The starting design is a nanobody that sits on the archaeal large ribosomal subunit protein eL31, with all three CDR loops against a surface rich in glutamates.

Target sequence: MEETEDITEERTYTVPLAKAYLRPPNKRARRAITLLKQFFARHMKPEELIILPEVNEYIFERGMVKPPRKVKIRATKSLEGVVTLYLTY

Starting nanobody: QVQLVESGGGLVQAGGSLRLSCAASGSISSYYSRGWYRQAPGKQRELVATISSSGDINYADSVKGRFTISRDNAKNTVYLQMNSLKPEDTAVYYCRHRNIGRYTILSYWGQGTQVTVSS

Folding the sequences together gives this model.
Amino acid sequence: MEETEDITEERTYTVPLAKAYLRPPNKRARRAITLLKQFFARHMKPEELIILPEVNEYIFERGMVKPPRKVKIRATKSLEGVVTLYLTY
Amino acid sequence: QVQLVESGGGLVQAGGSLRLSCAASGSISSYYSRGWYRQAPGKQRELVATISSSGDINYADSVKGRFTISRDNAKNTVYLQMNSLKPEDTAVYYCRHRNIGRYTILSYWGQGTQVTVSS
């Protein structure tokens, strides 16, 4: 059975990722993903966090060594607590 | 419409293992999340584990370290490997698929699979 889930919150954040550069070069992009996850865990307290592929692609666009130092995210939260991250500019 | 085919449940002794499968067909979005929820008698349905189309994984705290979710994109199938099973894991496990759009989330449930862990 198909159900539509209601979106109850929608917020835009510019998420700082520059601290990823404190890690060794080959681990920076993965650290940037971790920083992104930590940011939304604190700010939106998801029951489930979904990062759309466009966000991952942006962070890994220049390889493992040169993630972006910030990312602008449109984040939605559903009634059931699902937080979904969309890339925005 | 999305159709979900669940398999892999059953009866197992405490400490044992089971592997659940959830195959999806139909109108699968490029962006999705799929996984399992479970419901024990008299309790509310709770999240167990999910995996997204981008590979992001979420686990309930009660199953971390014991359960592993994975997917096979070629078969459009998600697997839940359940190890070190406890009587407390006894429940009906429901596959759930979410098609994720820019402004809508469409949700689909499987019929459920009984998992029973004997002491």
């Amino acid at each position: 059975m198909e159900e539509t889930e209601d979106i109850t919150e929608e917020r835009t954040y510019t998420v700082p990722l520059a601290k990823a550069y404190l890690r060794p070069p080959n681990k920076r992009a993965r650290r940037a993903i971790t920083l992104l996850k930590q940011f939304f865990a604190r700010h939106m307290k998801p029951e489930e966090l979904i990062i759309l592929p466009e966000v991952n692609e942006y962070i890994f666009e220049r390889g493992m060594v040169k993630p972006p130092r910030k990312v602008k995210i449109r984040a939605t939260k559903s009634l059931e607590g699902v937080v979904t991250l969309y890339l925005t500019y | 419409q999305v159709q979900l085919v669940e398999s892999g449940g059953g009866l197992v002794q405490a400490g044992g293992s089971l592997r659940l499968s959830c195959a999806a067909s139909g109108s699968i979005s490029s962006y999705y999340s799929r996984g399992w929820y479970r419901q024990a008698p008299g309790k509310q349905r709770e999240l167990v584990a999910t995996i997204s189309s981008s590979g992001d994984i979420n686990y309930a705290d009660s199953v971390k370290g014991r359960f592993t979710i994975s997917r096979d994109n070629a078969k459009n199938t998600v697997y839940l490997q359940m190890n070190s099973l406890k009587p407390e894991d006894t429940a009906v496990y429901y596959c759930r698929h979410r098609n994720i759009g820019r402004y809508t989330i469409l949700s689909y449930w499987g019929q459920g699979t009984q998992v029973t862990v004997s002491s």

Residues are numbered sequentially along each chain, not by an antibody scheme. All structures and binding effects here are computed predictions, not experimental findings.

In the binder's CDR1, Tyr31 rests on target Leu52 and Pro53. Binder Ser33 and Thr50 hydrogen-bond to target Glu48. In CDR3, Arg96 and Arg98 form salt bridges with target Glu5 and Glu80, Ile100 covers target Ile50 and Leu52, and the end of the loop runs alongside the target's N-terminus. Every mutation below is in the binder.

Problem: Is predicted binding lost with p.Tyr31Arg, p.Ser33Thr and p.Asn58Asp together?

Solution: Yes, it declines sharply. Originally, Tyr31 meets target Leu52 and Pro53, Ser33 bonds to target Glu48, and Asn58 in CDR2 bonds to the backbone of target Leu49. The mutant cannot be placed reliably, and no single mutation can be blamed. The starting design remains the current lead.

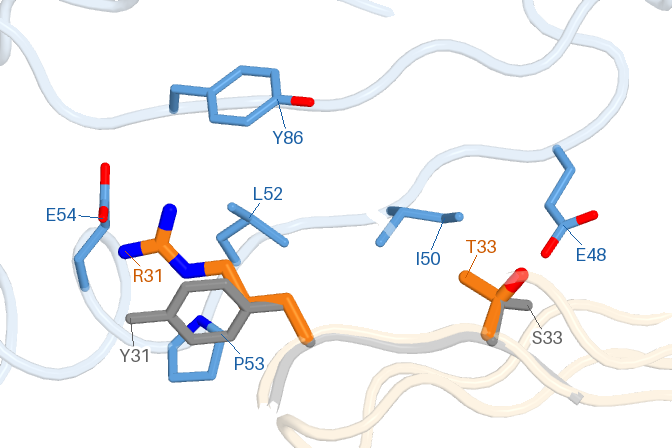
Mutations p.Tyr31Arg and p.Ser33Thr are overlaid on the earlier pose near target Glu48, Ile50, Leu52 and Pro53, with old side chains gray, new ones orange and target residues blue. Dashes in these pictures mark polar contacts in a single prediction; the text goes by what most predictions agree on, which may be fewer bonds.

Problem: Would you keep the p.Ile100Val mutant or drop it?

Solution: Either way; predicted binding hardly shifts. Isoleucine lies against target Ile50 and Leu52, while the shorter valine only grazes them, along with target Thr84 and Tyr86. A slightly smaller hydrophobic group seems tolerable. The current lead retains Ile100.

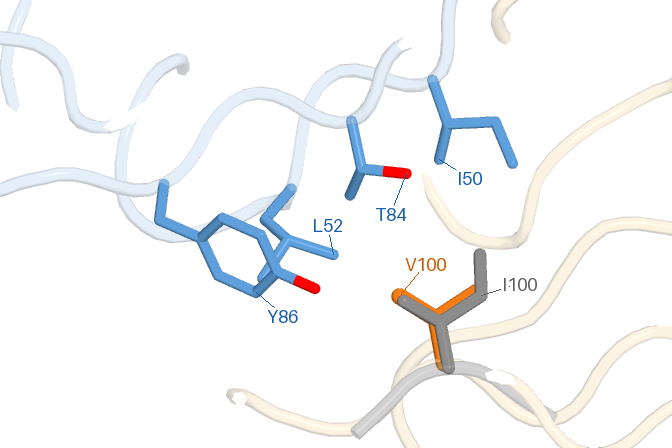
Mutation p.Ile100Val is shown with target Ile50, Leu52, Thr84 and Tyr86.

Problem: What's p.Tyr31Arg alone likely to do to binding?

Solution: Likely enhance it, by prediction, and this mutant becomes the current lead. Arginine keeps tyrosine's contact with target Pro53 but leaves Leu52, and the nanobody shifts. Binder Tyr37, Gln44 and Arg98 now reach target Glu80, Leu79 and Val82, respectively, while binder Thr50 and Ser54 lose hydrogen bonds. The benefit may come from this new seating, which brings in the framework.

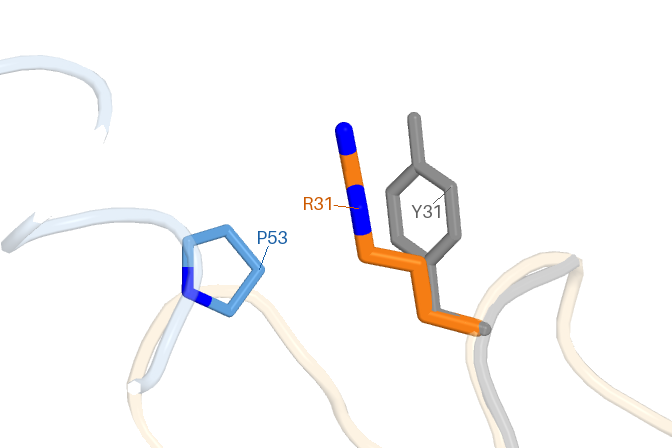
Mutation p.Tyr31Arg appears beside target Pro53, with the old binder overlaid on the new pose.

Problem: Is binding lost with p.Ser107Tyr?

Solution: Yes, modelled binding declines, so Ser107 stays. At this CDR3 position, both residues pair with the backbone of target Glu3 and hydrogen-bond to target Glu5. The ring even adds contact with Glu5, so the contacts do not explain the decline.

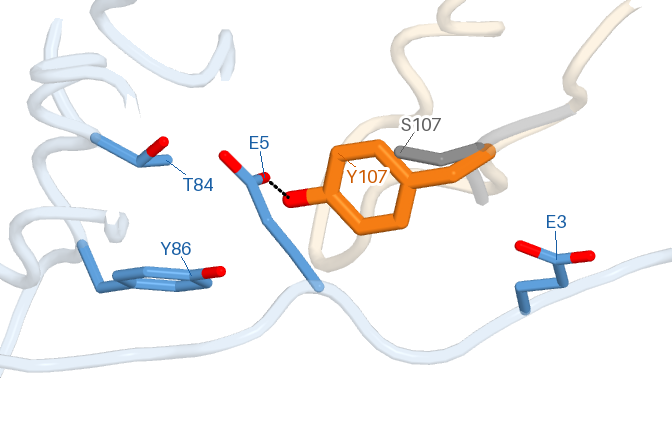
Mutation p.Ser107Tyr is shown with target Glu3, Glu5, Thr84 and Tyr86.

Problem: Would you keep the p.Ser107Lys mutant or drop it?

Solution: Drop it; predicted binding suffers. Lysine preserves the backbone bond to target Glu3 and replaces serine's hydrogen bond to target Glu5 with a salt bridge, while binder Arg96 loses its bridge to target Glu80. Since tyrosine also fares worse, a small residue may fit best where these backbones meet.

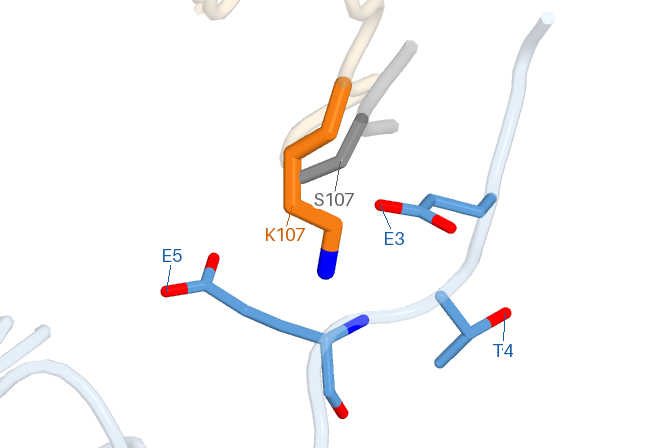
Mutation p.Ser107Lys is shown with target Glu3, Thr4 and Glu5.

Problem: What are p.Asn58Val, p.Arg98His and p.Thr104Val together likely to do to binding?

Solution: They are expected to diminish it, and the current lead stands. Position 58 stays marginal, and position 104 moves from brushing target Leu52 to resting on target Thr4. Arg98 has salt bridges to target Glu5 and Glu48, whereas histidine hydrogen-bonds to Glu48 and touches target Ile50. The pose shifts, and binder Tyr37 and Gln44 lose their packing. Removing a positive charge among glutamates is a plausible cost, but it is not tested alone.

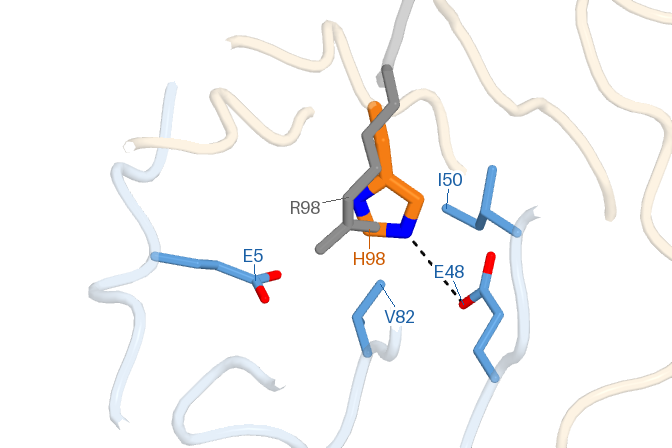
Mutation p.Arg98His is shown with target Glu5, Glu48, Ile50 and Val82.

Problem: Is binding lost with p.Ser33Thr and p.Ile100Pro?

Solution: Yes, computed binding falls steeply, and neither is kept. In the current lead, Ser33 bonds to target Glu48 and Ile100 leans on target Ile50; the mutant has no dependable pose to compare. Proline could distort CDR3, or threonine's extra methyl could crowd the interface. Both mutants carrying Thr33 so far fare badly, but neither isolates it.

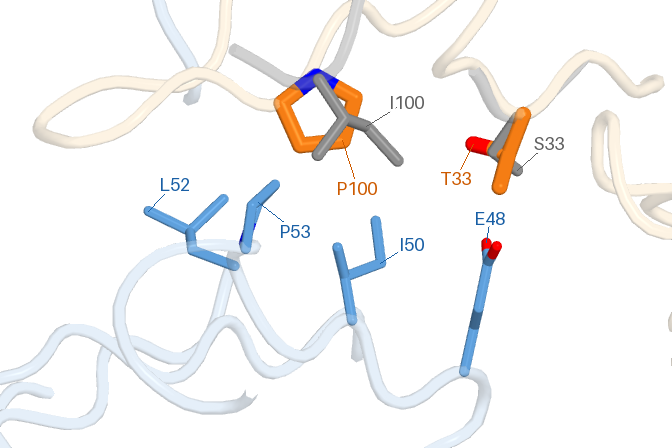
Mutations p.Ile100Pro and p.Ser33Thr are overlaid on the earlier pose near target Glu48, Ile50, Leu52 and Pro53.

Problem: Would you keep the p.Thr50Asn mutant or drop it?

Solution: Drop it; binding is predicted to suffer. Threonine in CDR2 nestles against target Glu48, and asparagine exchanges that fit for a hydrogen bond. Binder Gln44 also lets go of target Leu79, and binder Arg96 of target Glu80. The new bond apparently does not repay what is lost.

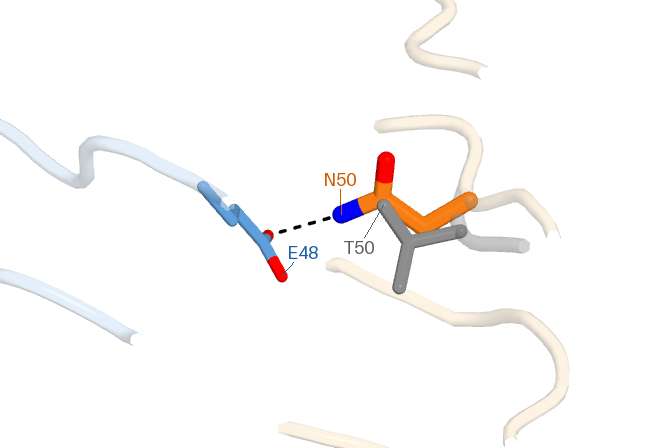
Mutation p.Thr50Asn is shown with target Glu48.

Problem: What's p.Thr50Val likely to do to binding?

Solution: Likely diminish it, according to the model, so Thr50 stays. Valine has nearly the same shape and still touches target Glu48, but it lacks the hydroxyl, and binder Gln44 again leaves target Leu79. Together, the two replacements suggest that this spot beside a carboxylate favors both threonine's branched shape and its polarity.

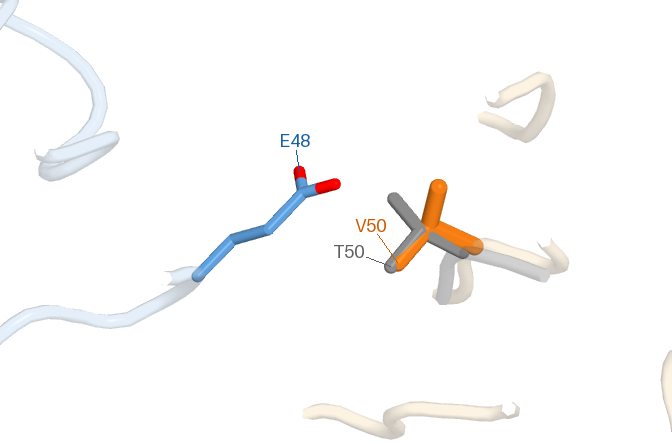
Mutation p.Thr50Val is shown with target Glu48.

Problem: Is binding lost with p.Arg102Tyr?

Solution: No, a gain is predicted, and the mutant becomes the current lead. Arginine at this CDR3 position has a backbone hydrogen bond with target Glu54 and a salt bridge with target Glu57. Tyrosine finds no consistent partner in this model, leaving the improvement unexplained by contacts.

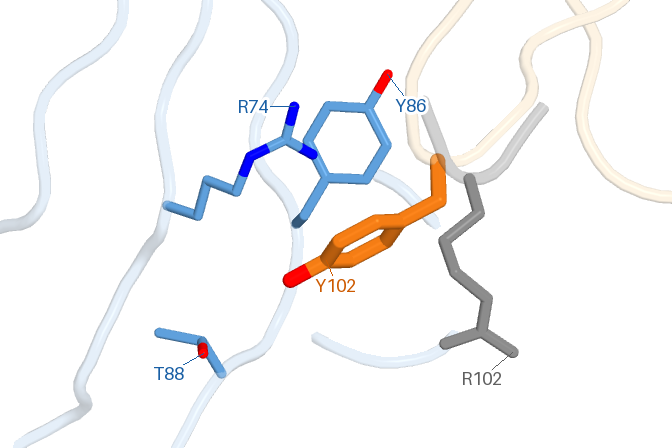
Mutation p.Arg102Tyr appears with target Arg74, Tyr86 and Thr88, with the old binder overlaid on the new pose.

Problem: Would you keep or drop the mutant with p.Ser30Lys and p.Ser52Gln?

Solution: Keep it; predicted binding improves, and both mutations enter the current lead. Neither serine engages the target steadily, nor does the new Lys30 in CDR1. Gln52 in CDR2, however, is long enough to hydrogen-bond to target Glu48 and the backbone of target Leu49. These bonds offer a possible explanation, but lysine's charge may also help near an acidic surface, and the two effects are not separated.

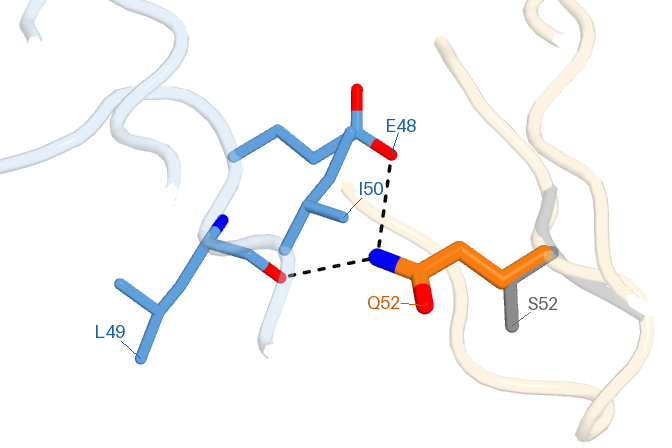
Mutation p.Ser52Gln appears with target Glu48, Leu49 and Ile50, with the old binder overlaid on the new pose.

Problem: What are p.Tyr59Phe, p.Tyr103Ser and p.Tyr108Trp likely to do to binding?

Solution: They are predicted to enhance it, and all three join the current lead. Each position keeps its partners: 59 skims target Glu47, 103 meets target Glu54, and 108 lies over target Met1 and Glu2. Elsewhere, binder Ile100 gains contact with target Pro53 and binder Ser107 adds a bond to the backbone of target Glu3, while binder Arg96 loses its bridge to target Glu80. CDR3 may be settling more snugly, but credit belongs to the set.

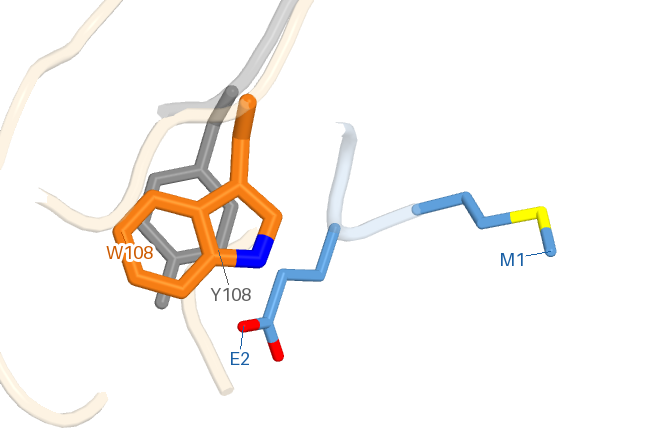
Mutation p.Tyr108Trp is shown with target Met1 and Glu2.

Problem: Is binding lost with p.Gln52Leu, p.Asn58Ser and p.Gly101Arg?

Solution: Yes, modelled binding drops greatly, and the current lead is unchanged. Beforehand, Gln52 bonds to target Glu48 and Leu49, Asn58 touches target Glu48, and Gly101 lies just within reach of target Leu52 and Pro53. No trustworthy pose emerges afterward. Leucine cannot make glutamine's side-chain hydrogen bonds, and arginine may crowd glycine's place in the loop, though either cause is conjecture.

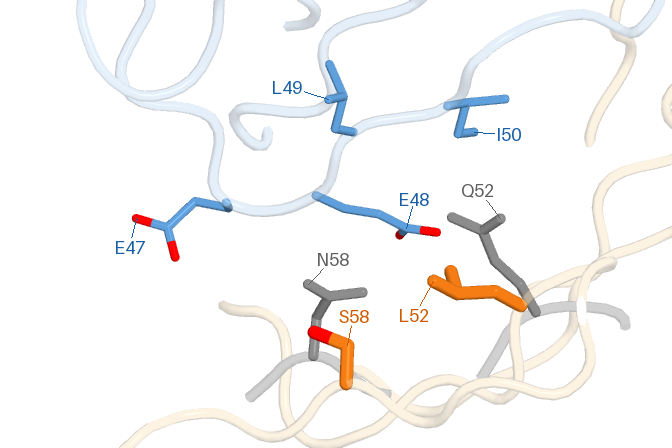
Mutations p.Gln52Leu and p.Asn58Ser are shown with target Glu47, Glu48, Leu49 and Ile50.

Problem: Would you keep the p.Ile100Trp mutant or drop it?

Solution: Drop it; predicted binding suffers badly. Isoleucine fits against target Ile50 and Pro53. Tryptophan spreads over target Ile50, Leu52 and Thr84 and hydrogen-bonds to the last, but the nanobody moves. Despite some new contacts, binder Ser33 loses target Glu48, and binder Tyr37 and Arg45 lose target Glu80. The large ring seems to make room for itself at the expense of the wider interface.

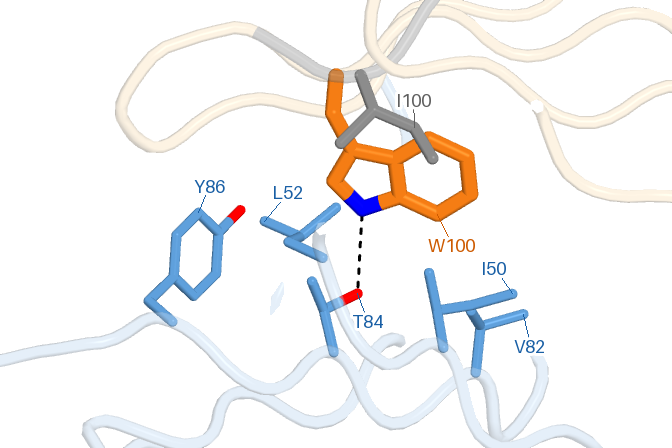
Mutation p.Ile100Trp appears with target Ile50, Leu52 and Thr84, with the old binder overlaid on the new pose.

Problem: What's p.Ser103Phe likely to do to binding?

Solution: It is expected to diminish it greatly, so Ser103 stays. Serine sits against target Glu54, whereas phenylalanine only brushes target Arg74. The pose changes, gaining salt bridges elsewhere but separating binder Tyr37 and Arg45 from target Glu80 and breaking the bond from binder Gln52 to target Glu48. Earlier leads carry tyrosine here, so the missing hydroxyl may matter as well as the bulk.

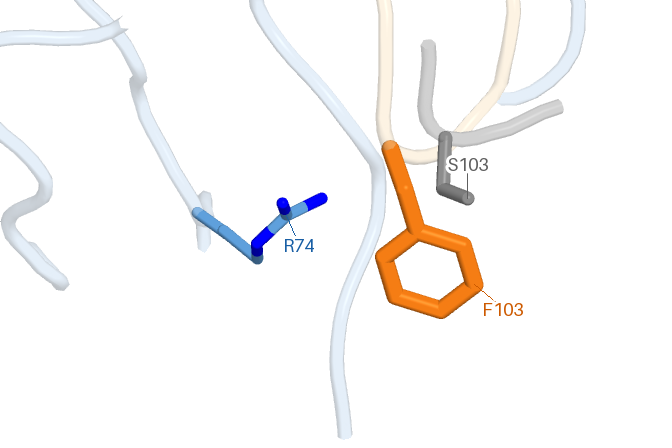
Mutation p.Ser103Phe appears with target Arg74, with the old binder overlaid on the new pose.

Problem: Is binding lost with p.Leu106Gln?

Solution: No, it's predicted to be preserved. Leucine in CDR3 scarcely reaches target Glu2, while glutamine hydrogen-bonds to it. Such a bond near a chain end may do little more than replace one to water. The current lead keeps Leu106.

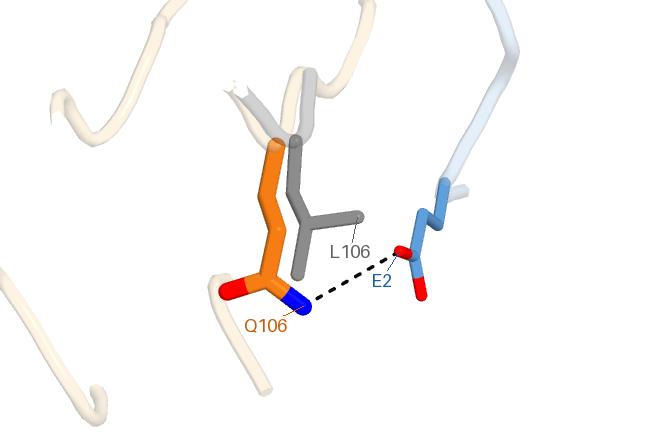
Mutation p.Leu106Gln is shown with target Glu2.

Problem: Would you keep or drop the mutant with p.Asn58Gly and p.Arg96Asp?

Solution: Drop it; computed binding suffers severely. In the current lead, Asn58 contacts target Glu48 and Arg96 forms a salt bridge with target Glu5. The mutant's placement is too uncertain to read. Aspartate would plausibly repel the nearby glutamates, although losing the side chain at position 58 may contribute too.

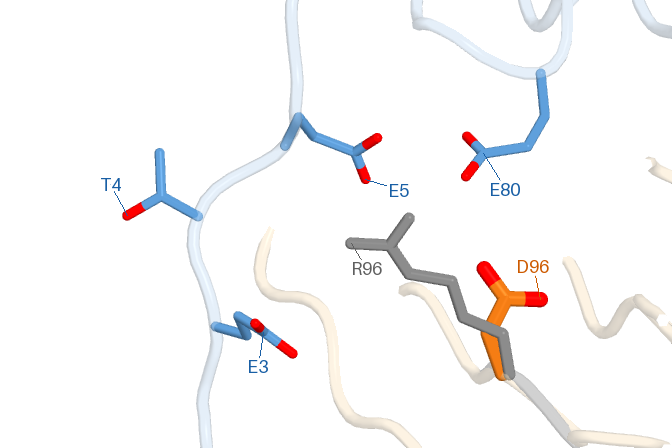
Mutation p.Arg96Asp is overlaid on the earlier pose near target Glu3, Thr4, Glu5 and Glu80.

Problem: What's p.Ile100Asn likely to do to binding?

Solution: The prediction is a large loss, so Ile100 stays. Asparagine touches target Leu52 instead of Ile50 and Pro53, and binder Ser107 loses its hydrogen bond to target Glu5. A polar amide probably suits this hydrophobic patch poorly. With valine tolerated and tryptophan strongly disfavored, the position appears to need both nonpolar character and moderate size.

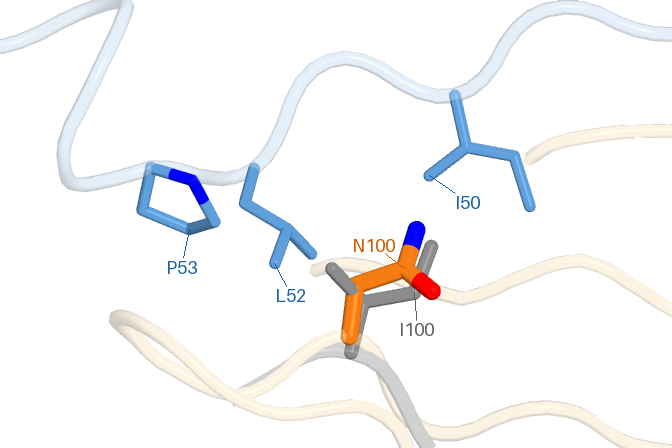
Mutation p.Ile100Asn is shown with target Ile50, Leu52 and Pro53.

Problem: Is binding lost with p.Tyr102Arg?

Solution: No, modelled binding is about the same, and the current lead keeps Tyr102. By now, tyrosine lies against target Pro53, Glu54 and Glu57, with hydrogen bonds to Glu57 and the Glu54 backbone. Arginine keeps the backbone bond, touches both glutamates and forms a salt bridge with Glu57. Either seems to serve, suggesting that tyrosine's earlier advantage depends on the surrounding sequence.

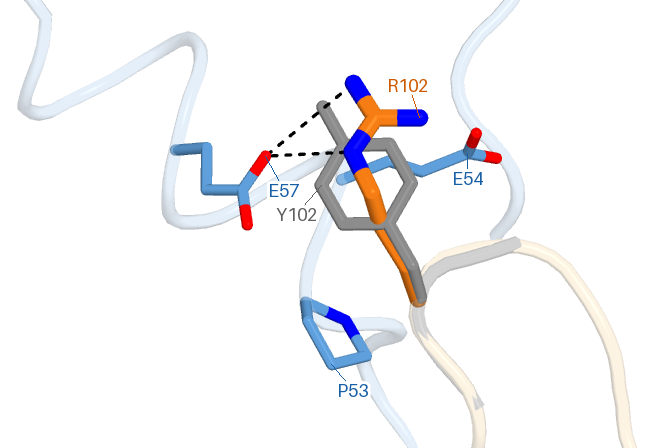
Mutation p.Tyr102Arg is shown with target Pro53, Glu54 and Glu57.

The best design overall carries p.Ser30Lys, p.Tyr31Arg, p.Ser52Gln, p.Tyr59Phe, p.Arg102Tyr, p.Tyr103Ser and p.Tyr108Trp. Its predicted binding is far better than that of the starting design, and its interface is modelled with confidence.

Final nanobody: QVQLVESGGGLVQAGGSLRLSCAASGSISKRYSRGWYRQAPGKQRELVATIQSSGDINFADSVKGRFTISRDNAKNTVYLQMNSLKPEDTAVYYCRHRNIGYSTILSWWGQGTQVTVSS

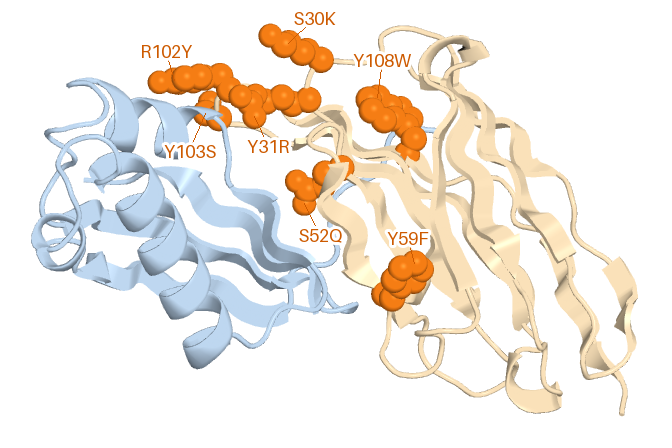
The whole final complex shows the target in pale blue and the binder in pale orange, with side chains that differ from the start as orange spheres.

For this target, the predictions favor a binder that meets the glutamates with well-placed positive charge. Binder Arg96 and Arg98 pair with target Glu5, while framework Arg45 pairs with target Asp6 and Glu80, supported by binder Tyr37. Around target Glu48, they favor neutral polar side chains: binder Ser33, Thr50 and Gln52 supply hydrogen bonds, with Asn58 alongside.

The hydrophobic patch around target Ile50 is covered by binder Ile100 and Ile105, and position 100 does best with isoleucine or valine. Near target Pro53, Glu54 and Glu57, the favored binder residues are Arg31, tyrosine or arginine at 102, and serine rather than phenylalanine at 103. Along the target's N-terminus, small binder Ser107 pairs with the backbone, and binder Trp108 covers target Met1 and Glu2.

The predictions argue against a bulky or polar residue at binder position 100, large side chains at 107, and asparagine or valine at 50. Less directly, since the evidence comes from combined mutations, they also discourage replacing binder Ser33, Gln52, Asn58, Arg96 or Arg98. An extra local hydrogen bond or salt bridge is not enough to improve predicted binding, so judge each mutation by how the whole nanobody sits afterward.